Designing a nanobody against PhoB from Ensifer

How can a binder cover a largely nonpolar helix and the neighboring strand, whose backbone offers hydrogen bonds, while also accommodating the arginines nearby? That is the chemical problem at this site on PhoB, the OmpR-family response regulator of the phosphate regulon, from Ensifer. Nothing here comes from a binding experiment; every structure and outcome is computed.

Target sequence: MARVLVITDDPDFFSLLGYVLQAEGFLVSRAIGPGDIAIDEHVDPAVIILDTSENTLEICRSIVSSNKQPAATIALIRSTSCELVARLLPAGVTICVIRPFGLPRLLDILRRAAGSLGERQHPPSRLRLDRLERTVTWKDRTIRLSPIEFGLFADMHRHYGRVRLRTDLLAAGWSQPGLTVRCVDVHVCRLRRTLAPFGETFIETIRSSGYKLVAPPDN

Starting nanobody (VHH): QVQLQESGGGLVQPGGSLRLSCAASGRTFSRDFMSWFRQAPGKEREFVAVASGGGRETFYADSVQGRFTVSRDDAKNTVYLQMNSLKPEDTAVYYCAIFALDEGNVLTAYWGQGTQVTVSS

Here is the predicted structure of the unmutated complex.
């Protein structure tokens, strides 16, 4: 069951959205503002929904400092501006939805983002990541990845065994500078080559859809 | 499909200038946000500059204000970054990013592959 953190200071909006999300099978939690994003108190969310307010910049800083890595951070905004774009994108906002919006559209976005996590398989314990060194270890071998390669691998590892659409990888791309649809395919090709010394196929192409990470099971 | 291609990077001495270009294809972005980001070795990605459709609004990071100018040629579907008075601290891979409105009031980011800028004696 995928967890959604809704950050909003509007209790009526949260009540409505929370009811709809729970009916759709999500586990819902709420934070009101920067002081309430005590990240140690929140279980890692699959998705963050950020209802923008006068405190949005402070909330974005709190999300960045938290080291949480949701599959998507969705901002609900009323209008666009250069300053807003400049602030939200670095905070890991991958999708902005401009009010007014239909709940069916928001639910569709959520299902896509969380569906990649809702039936999560766990990677083998022999497959380890080190985020500080940007390395992947398989059994006794360790390979260093480029920043982009590591970002793609880490995203697919977080969604282990699930298909990541090219658009999903693109929507998660704020942690992966230089990522476009064509760039996704090119960098997956490079990633496969970099992983080749492990002697296993870790990345499956899912025809017409995208990619997923798989590995031989433990034992 | 949408493709972003950066160019114009290179090696330059402190105080020098470079002009980066990013050409977009696969879709017209004349009403969308075109921007530049950069990532120095061992650092997180940071915002540099952004221009709205037609260049009507621009916004810059404090660290580049007054030295860098973002502009666009919407007929060519291209965004530019004129970088003047370059400092060693500007050394980074520079990425273009387009933040574009899709149907249903949803904005989606598109990213280029990056171009290296090196400022050293």
């Amino acid at each position: 069951m995928a967890r959604v953190l809704v950050i909003t200071d509007d209790p009526d909006f949260f009540s409505l959205l929370g009811y709809v999300l729970q009916a759709e099978g999500f586990l819902v939690s709420r934070a009101i503002g920067p002081g309430d994003i005590a990240i140690d108190e929140h279980v890692d969310p699959a998705v963050i929904i950020l209802d923008t307010s006068e405190n949005t910049l402070e909330i974005c800083r709190s999300i960045v400092s938290s080291n949480k890595q949701p599959a998507a951070t969705i901002a609900l905004i009323r209008s666009t501006s250069c300053e807003l774009v400049a602030r939200l994108l670095p905070a890991g906002v991958t999708i902005c939805v401009i009010r007014p919006f239909g709940l069916p559209r928001l639910l569709d976005i959520l299902r896509r983002a969380a569906g990649s996590l809702g039936e999560r398989q766990h990677p083998p314990s022999r497959l380890r990541l080190d985020r500080l060194e940007r390395t992947v270890t398989w059994k006794d071998r360790t390979i260093r990845l480029s920043p982009i390669e590591f970002g793609l691998f880490a995203d697919m590892h977080r969604h282990y065994g699930r298909v990541r659409l090219r658009t999903d990888l693109l929507a998660a791309g704020w942690s992966q500078p230089g990522l476009t649809v064509r760039c996704v395919d090119v960098h997956v090709c490079r990633l496969r080559r970099t992983l080749a010394p492990f002697g296993e196929t870790f990345i499956e192409t899912i025809r017409s859809s995208g990619y997923k990470l798989v590995a031989p099971p433990d034992n | 499909q949408v493709q972003l291609q950066e160019s114009g990077g290179g090696l330059v001495q402190p105080g020098g200038s470079l002009r980066l270009s990013c050409a977009a294809s696969g879709r017209t972005f004349s009403r969308d946000f075109m921007s530049w980001f950069r990532q120095a070795p061992g650092k997180e990605r940071e915002f540099v500059a952004v221009a709205s459709g037609g260049g009507r609004e621009t916004f810059y990071a404090d660290s580049v204000q007054g030295r860098f100018t973002v502009s666009r040629d919407d007929a060519k579907n291209t965004v530019y970054l004129q970088m003047n008075s370059l400092k060693p601290e500007d050394t980074a891979v520079y990425y273009c990013a387009i933040f574009a409105l899709d149907e249903g009031n949803v904005l989606t980011a598109y990213w280029g592959q990056g171009t290296q800028v090196t400022v050293s004696s």

Numbering runs sequentially along each chain, without an antibody scheme. At the start, the binder's F33, F37, F47, V50, E57 and F59 cover the target from T80 to P90, a mostly helical stretch. The binder's CDR3 pairs its backbone with the target's strand at C96 and I98. Every change is in the binder, and each trial is compared with the working design, the best so far.

Trial 1. Does the G104Q variant, altered in CDR3, retain less predicted affinity than the working design?

Result: No, it retains about the same. Glycine only grazes the target's R105, whereas glutamine rests against it. The binder also shifts, and its F37 leaves the target's L89, so the gain and loss may cancel. The working design stands.

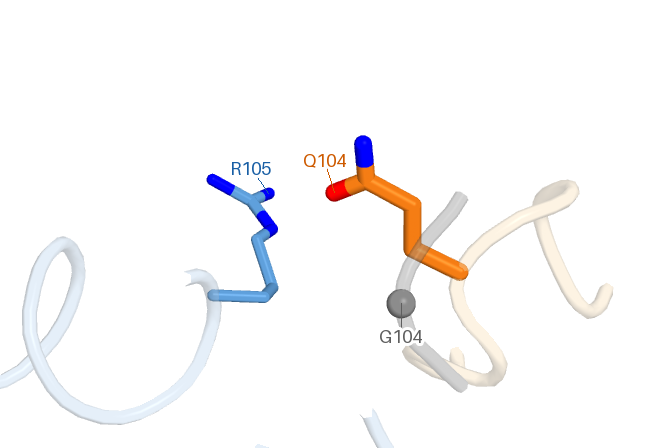
G104Q beside the target's R105, with the old side chain gray, the new one orange and target residues blue. The close-ups each come from a single predicted structure, whose polar contacts are dashed; only those that persist from model to model count as bonds in the text.

Trial 2. Would ordering F99Y/L107R, both in CDR3, give a better predicted binder?

Result: No, a roughly equivalent one, which is not kept. Tyrosine preserves the phenylalanine's contacts with the target's V85 and L89 but loses C96. Arginine lies against the target's I95, giving up leucine's packing on C96 and I98 and its backbone bond to C96. The binder's G104 and V106 now make the backbone bonds to the strand, suggesting that the loop compensates by sliding.

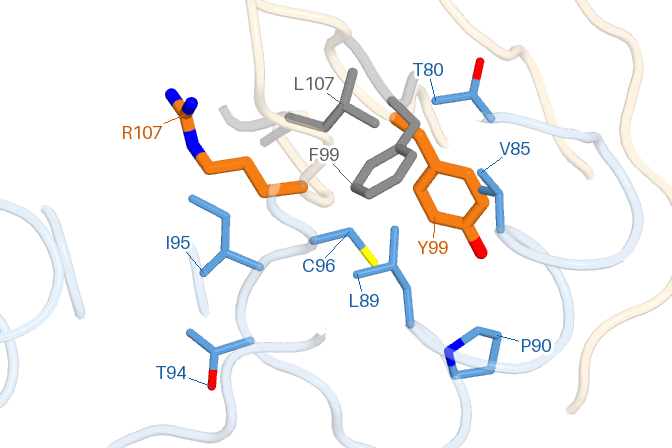
F99Y and L107R with target residues including V85, L89, I95 and C96.

Trial 3. Does E57W, in CDR2, damage predicted binding?

Result: It does, severely, and is discarded. Glutamate lies against the target's S81 and C82 and hydrogen-bonds to the C82 backbone. With tryptophan, the binder cannot be placed reliably. The large, rigid ring may not fit at this end of the helix.

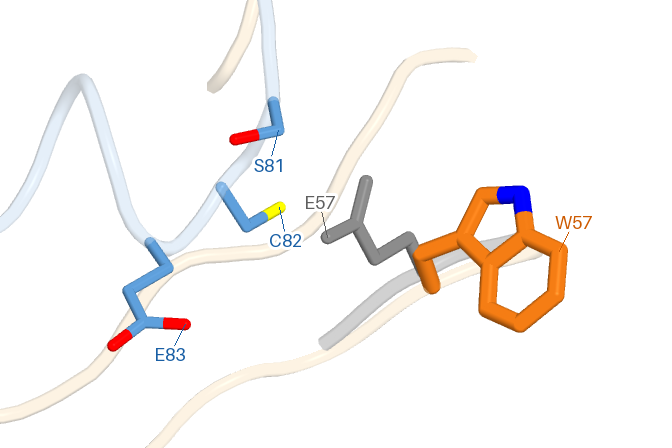
E57W laid onto the earlier pose, near the target's S81, C82 and E83.

Trial 4. Would F33G/V106A, in CDR1 and CDR3, help or hurt the modelled interaction?

Result: Hurt, so neither is kept. The binder's F33 spans the target's T80, S81, C82 and V85, while glycine makes no lasting contact. Residue 106 moves from the target's R105 to I95, and the binder's E57 loses hold of C82. A new salt bridge from the binder's D102 to the target's R105 does not make up the difference. Losing the ring is a plausible cause, though the changes are not separated.

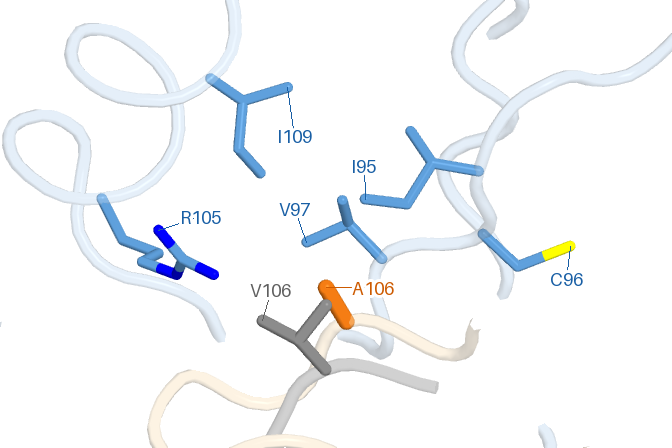
V106A with the target's I95, R105 and I109, the old binder laid onto the new pose.

Trial 5. Briefly, what does V50L in CDR2 do to predicted binding?

Result: It impairs it, and valine stays. Valine touches the target's C82, and leucine reaches V85 as well. However, the binder moves and its F37 comes off the target's L89. The longer side chain may prop apart surfaces that already fit.

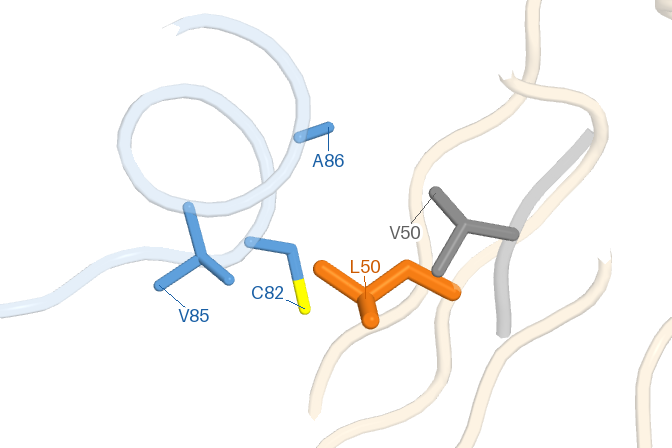
V50L beside the target's C82, V85 and A86.

Trial 6. Does F33L/F59D, in CDR1 and CDR2, retain less predicted affinity than the working design?

Result: Yes, far less, and no dependable pose emerges. The pair removes the ring over the target's T80 to V85 patch and the ring against its C82, E83 and A86. Leucine offers less surface, and aspartate could be repelled by E83. Either may contribute, and both are dropped.

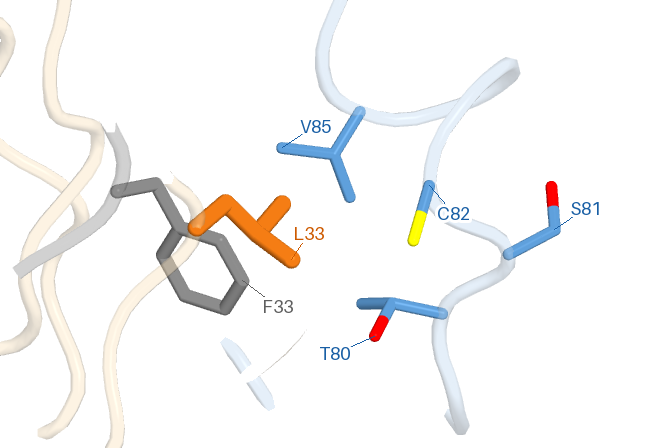
F33L with the target's T80, S81, C82 and V85.

Trial 7. Would ordering F33H, in CDR1, give a better predicted binder?

Result: No, a much worse one. Of the target residues that phenylalanine covers, histidine keeps only V85, and the binder's E57 and F59 both lose C82. A smaller, more polar ring seems unable to seat this part of the interface. This single change supports a need for broad nonpolar surface here, and F33 stays.

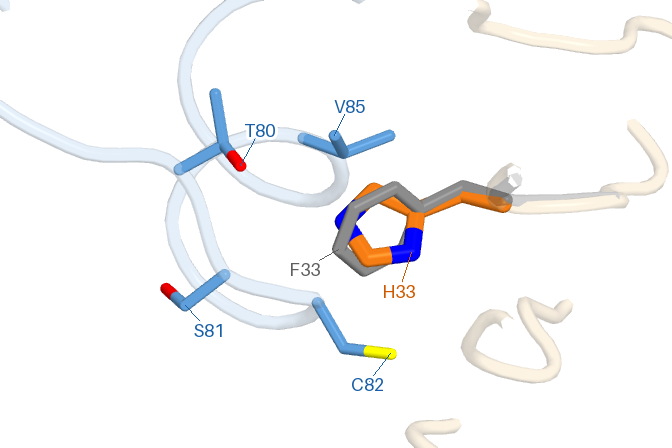
F33H with the target's T80, S81, C82 and V85, the old binder laid onto the new pose.

Trial 8. Does E57Q/A109V, in CDR2 and CDR3, damage predicted binding?

Result: It doesn't; binding is about stable. Glutamine merely brushes the target's C82, without glutamate's hydrogen bond. Valine lightly touches the target's V93 and T94, where alanine has no consistent contact. The hydrogen bond may be dispensable, unless valine offsets its loss. The working design is unchanged.

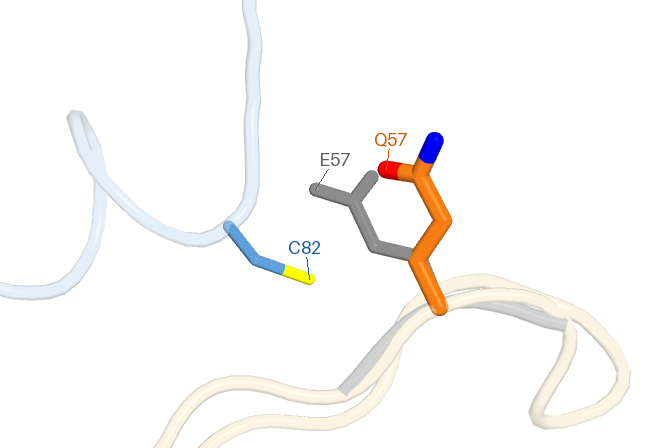
E57Q beside the target's C82, the old binder laid onto the new pose.

Trial 9. Would E57I/L107M, in CDR2 and CDR3, help or hurt the modelled interaction?

Result: Help, and both enter the working design. Isoleucine gives up glutamate's hydrogen bond and its contact with the target's S81 but still sits against C82. Methionine keeps leucine's backbone bond to the target's C96 and its packing on I98, while trading packing on C96 for T80. A compact nonpolar group may suit the cysteine, and a flexible chain may reach across better, but neither can be credited alone.

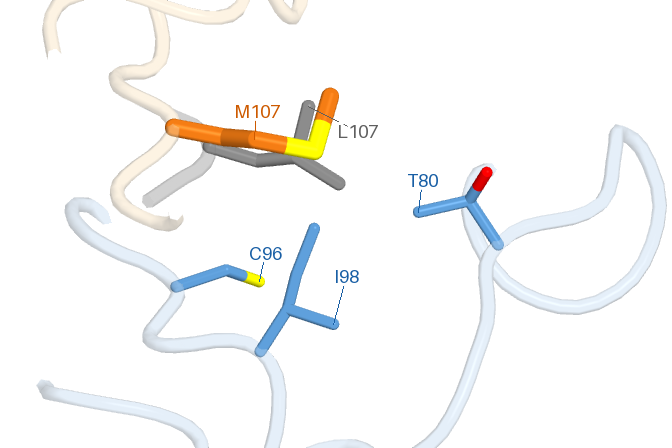
L107M with the target's T80, C96 and I98, the old binder laid onto the new pose.

Trial 10. Briefly, what does V50N/V106T, in CDR2 and CDR3, do to predicted binding?

Result: It impairs it greatly, leaving no trustworthy pose, and is set aside. In the working design, the binder's V50 meets the target's C82, and its V106 now meets the target's I109. Both replacements bring polar groups to nonpolar contacts, where shedding water is probably costly. Their separate effects are unknown.

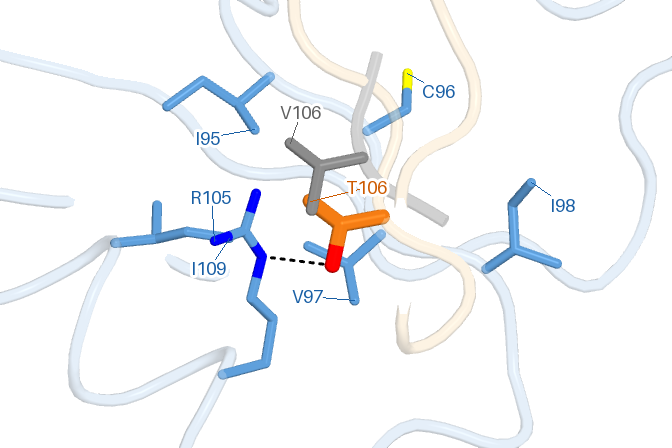
V106T with target residues including I95, V97, R105 and I109.

Trial 11. Does T108Y, in CDR3, retain less predicted affinity than the working design?

Result: No, it holds more, and joins the working design. Threonine hardly reaches the target's T94, whereas tyrosine settles against I95 as the pose adjusts. The ring probably helps by covering this nonpolar side chain on the strand.

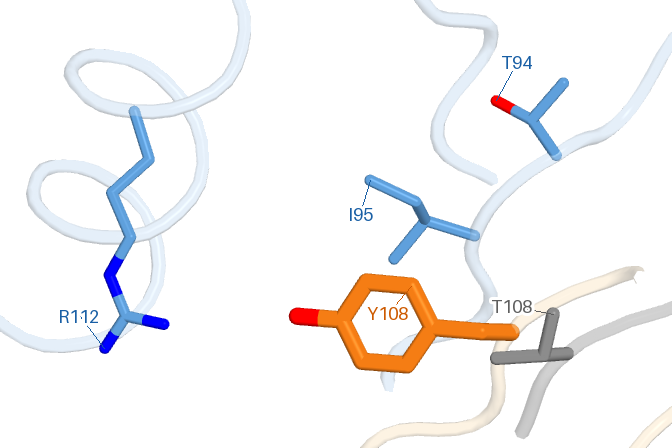
T108Y with the target's T94, I95 and R112.

Trial 12. Would ordering V50M/A109S, in CDR2 and CDR3, give a better predicted binder?

Result: No, a far worse one, which is not adopted. Methionine extends valine's contact from the target's C82 to V85 and A86, but the binder's F37 loses the target's L89, as it does with V50L. The binder's A109, which by now packs against the target's T94 and shares a backbone bond with it, loses both as serine. Crowding at position 50 and a loosened CDR3 could each contribute.

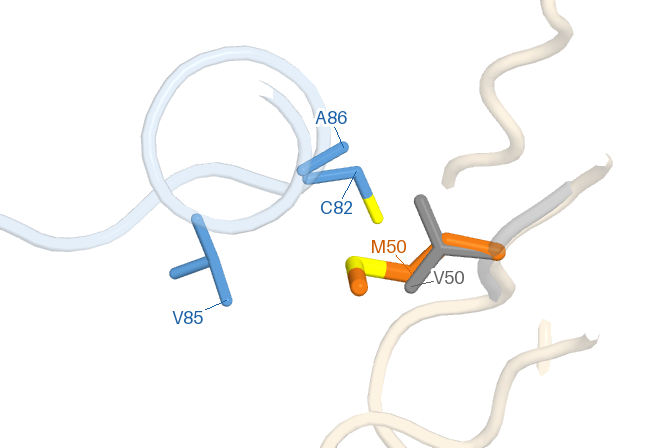
V50M with the target's C82, V85 and A86, the old binder laid onto the new pose.

Trial 13. Does M107V/A109H, both in CDR3, damage predicted binding?

Result: It does, heavily, and the working design stands. The original residues bond to the target's backbone at C96 and T94, while the variant has no credible placement. Valine may be too short to span the target's T80 and I98, and histidine may be too bulky beside T94.

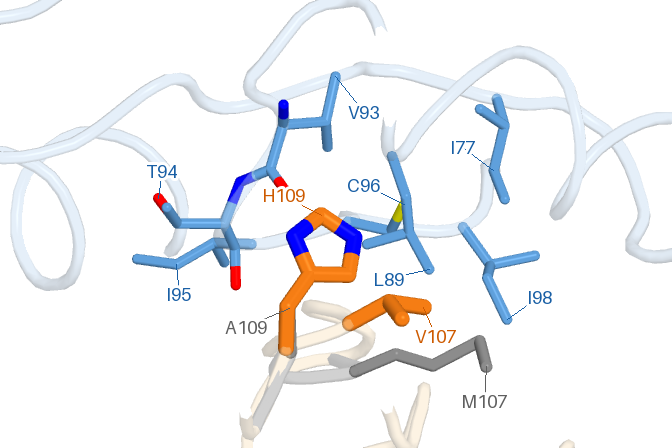
M107V and A109H laid onto the earlier pose, with target residues including T94, C96 and I98.

Trial 14. Would N105D/Y108L, both in CDR3, help or hurt the modelled interaction?

Result: Hurt, by a large margin, so both are dropped. Aspartate keeps the backbone pairing with the target's I98 and gains a salt bridge to the target's R105. It loses asparagine's packing on I98 and its other hydrogen bonds to the I98 and P100 backbone, plausibly because a carboxylate cannot donate them. Leucine still touches the target's I95, though it offers less surface than tyrosine. Either change could contribute.

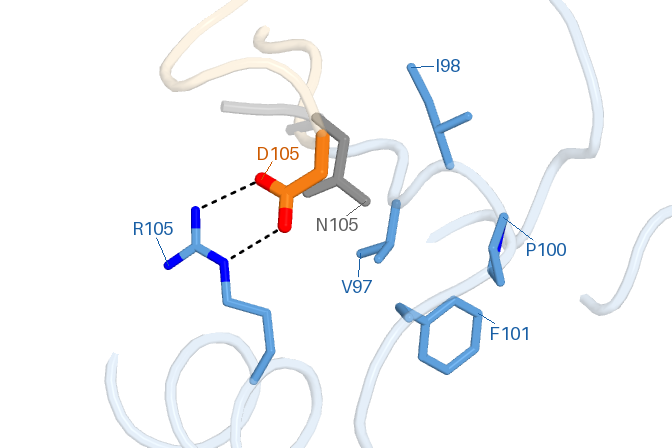
N105D with the target's I98, P100 and R105.

Trial 15. Briefly, what does R56D/A97S, in CDR2 and at the base of CDR3, do to predicted binding?

Result: It improves it, and both changes are carried forward. Neither arginine nor aspartate at position 56 contacts the target consistently, and serine, like alanine, only skims the target's L89. The binder's F99 even loses its contact with L89. The contacts do not explain this gain.

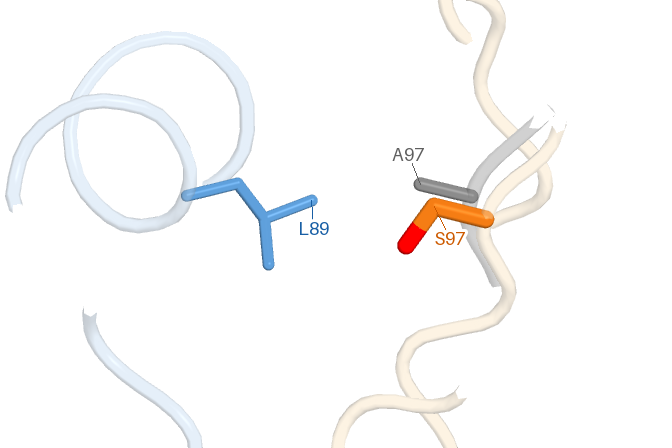
A97S beside the target's L89.

Trial 16. Does Y108E, in CDR3, retain less predicted affinity than the working design?

Result: Yes, it retains less, and tyrosine stays. Glutamate replaces packing on the target's I95 with glancing contacts to T94, I95 and R112, and forms no salt bridge. Nonpolar coverage appears to matter more here than a charge opposite to the arginine's.

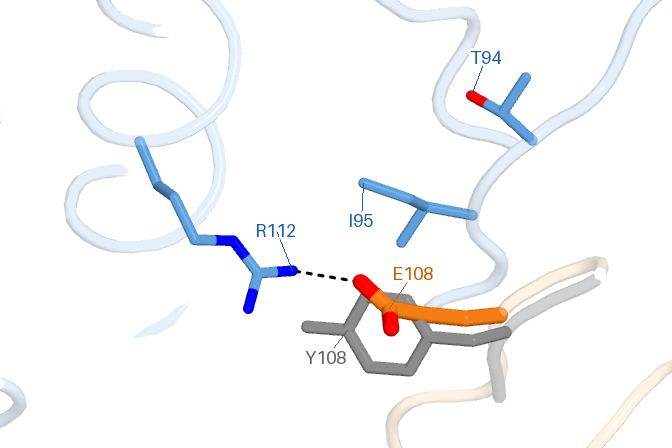
Y108E with the target's T94, I95 and R112.

The best design overall carries R56D/E57I/A97S/L107M/T108Y. It is predicted to bind far better than the start, and its interface is modelled with confidence.

Final sequence: QVQLQESGGGLVQPGGSLRLSCAASGRTFSRDFMSWFRQAPGKEREFVAVASGGGDITFYADSVQGRFTVSRDDAKNTVYLQMNSLKPEDTAVYYCSIFALDEGNVMYAYWGQGTQVTVSS

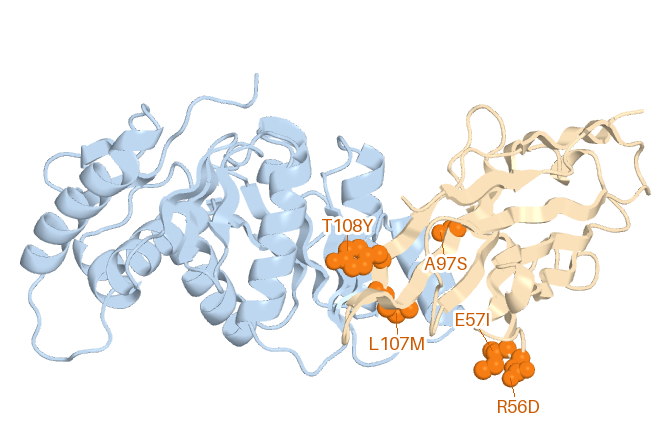
The final complex, with the target pale blue, the binder pale orange and side chains that differ from the start as orange spheres.

What does this target want from a binder? On the helix, the predictions favor a close nonpolar fit. The binder's F33 covers the target's T80, S81, C82 and V85, with compact V50 and I57 against C82. The binder's F37, F47, F59, F99 and W111 complete the cover from the target's C82 to P90.

Along the strand, the predictions favor backbone pairing from the binder's N105, M107 and A109 to the target's I98, C96 and T94. The preferred design has a neutral amide at binder position 105, a flexible nonpolar chain at 107, a small residue at 109 and an aromatic ring at 108 over the target's I95. Evidence for 105, 107 and 109 comes only from paired changes, as does that for D56 and S97, whose benefit is unexplained.

The predictions argue against a smaller or more polar residue at binder position 33, a longer one at 50, tryptophan at 57 and glutamate at 108. Extra contacts are no guarantee either: every variant that gains a salt bridge to the target's R105 also gives up other contacts and is predicted to bind worse.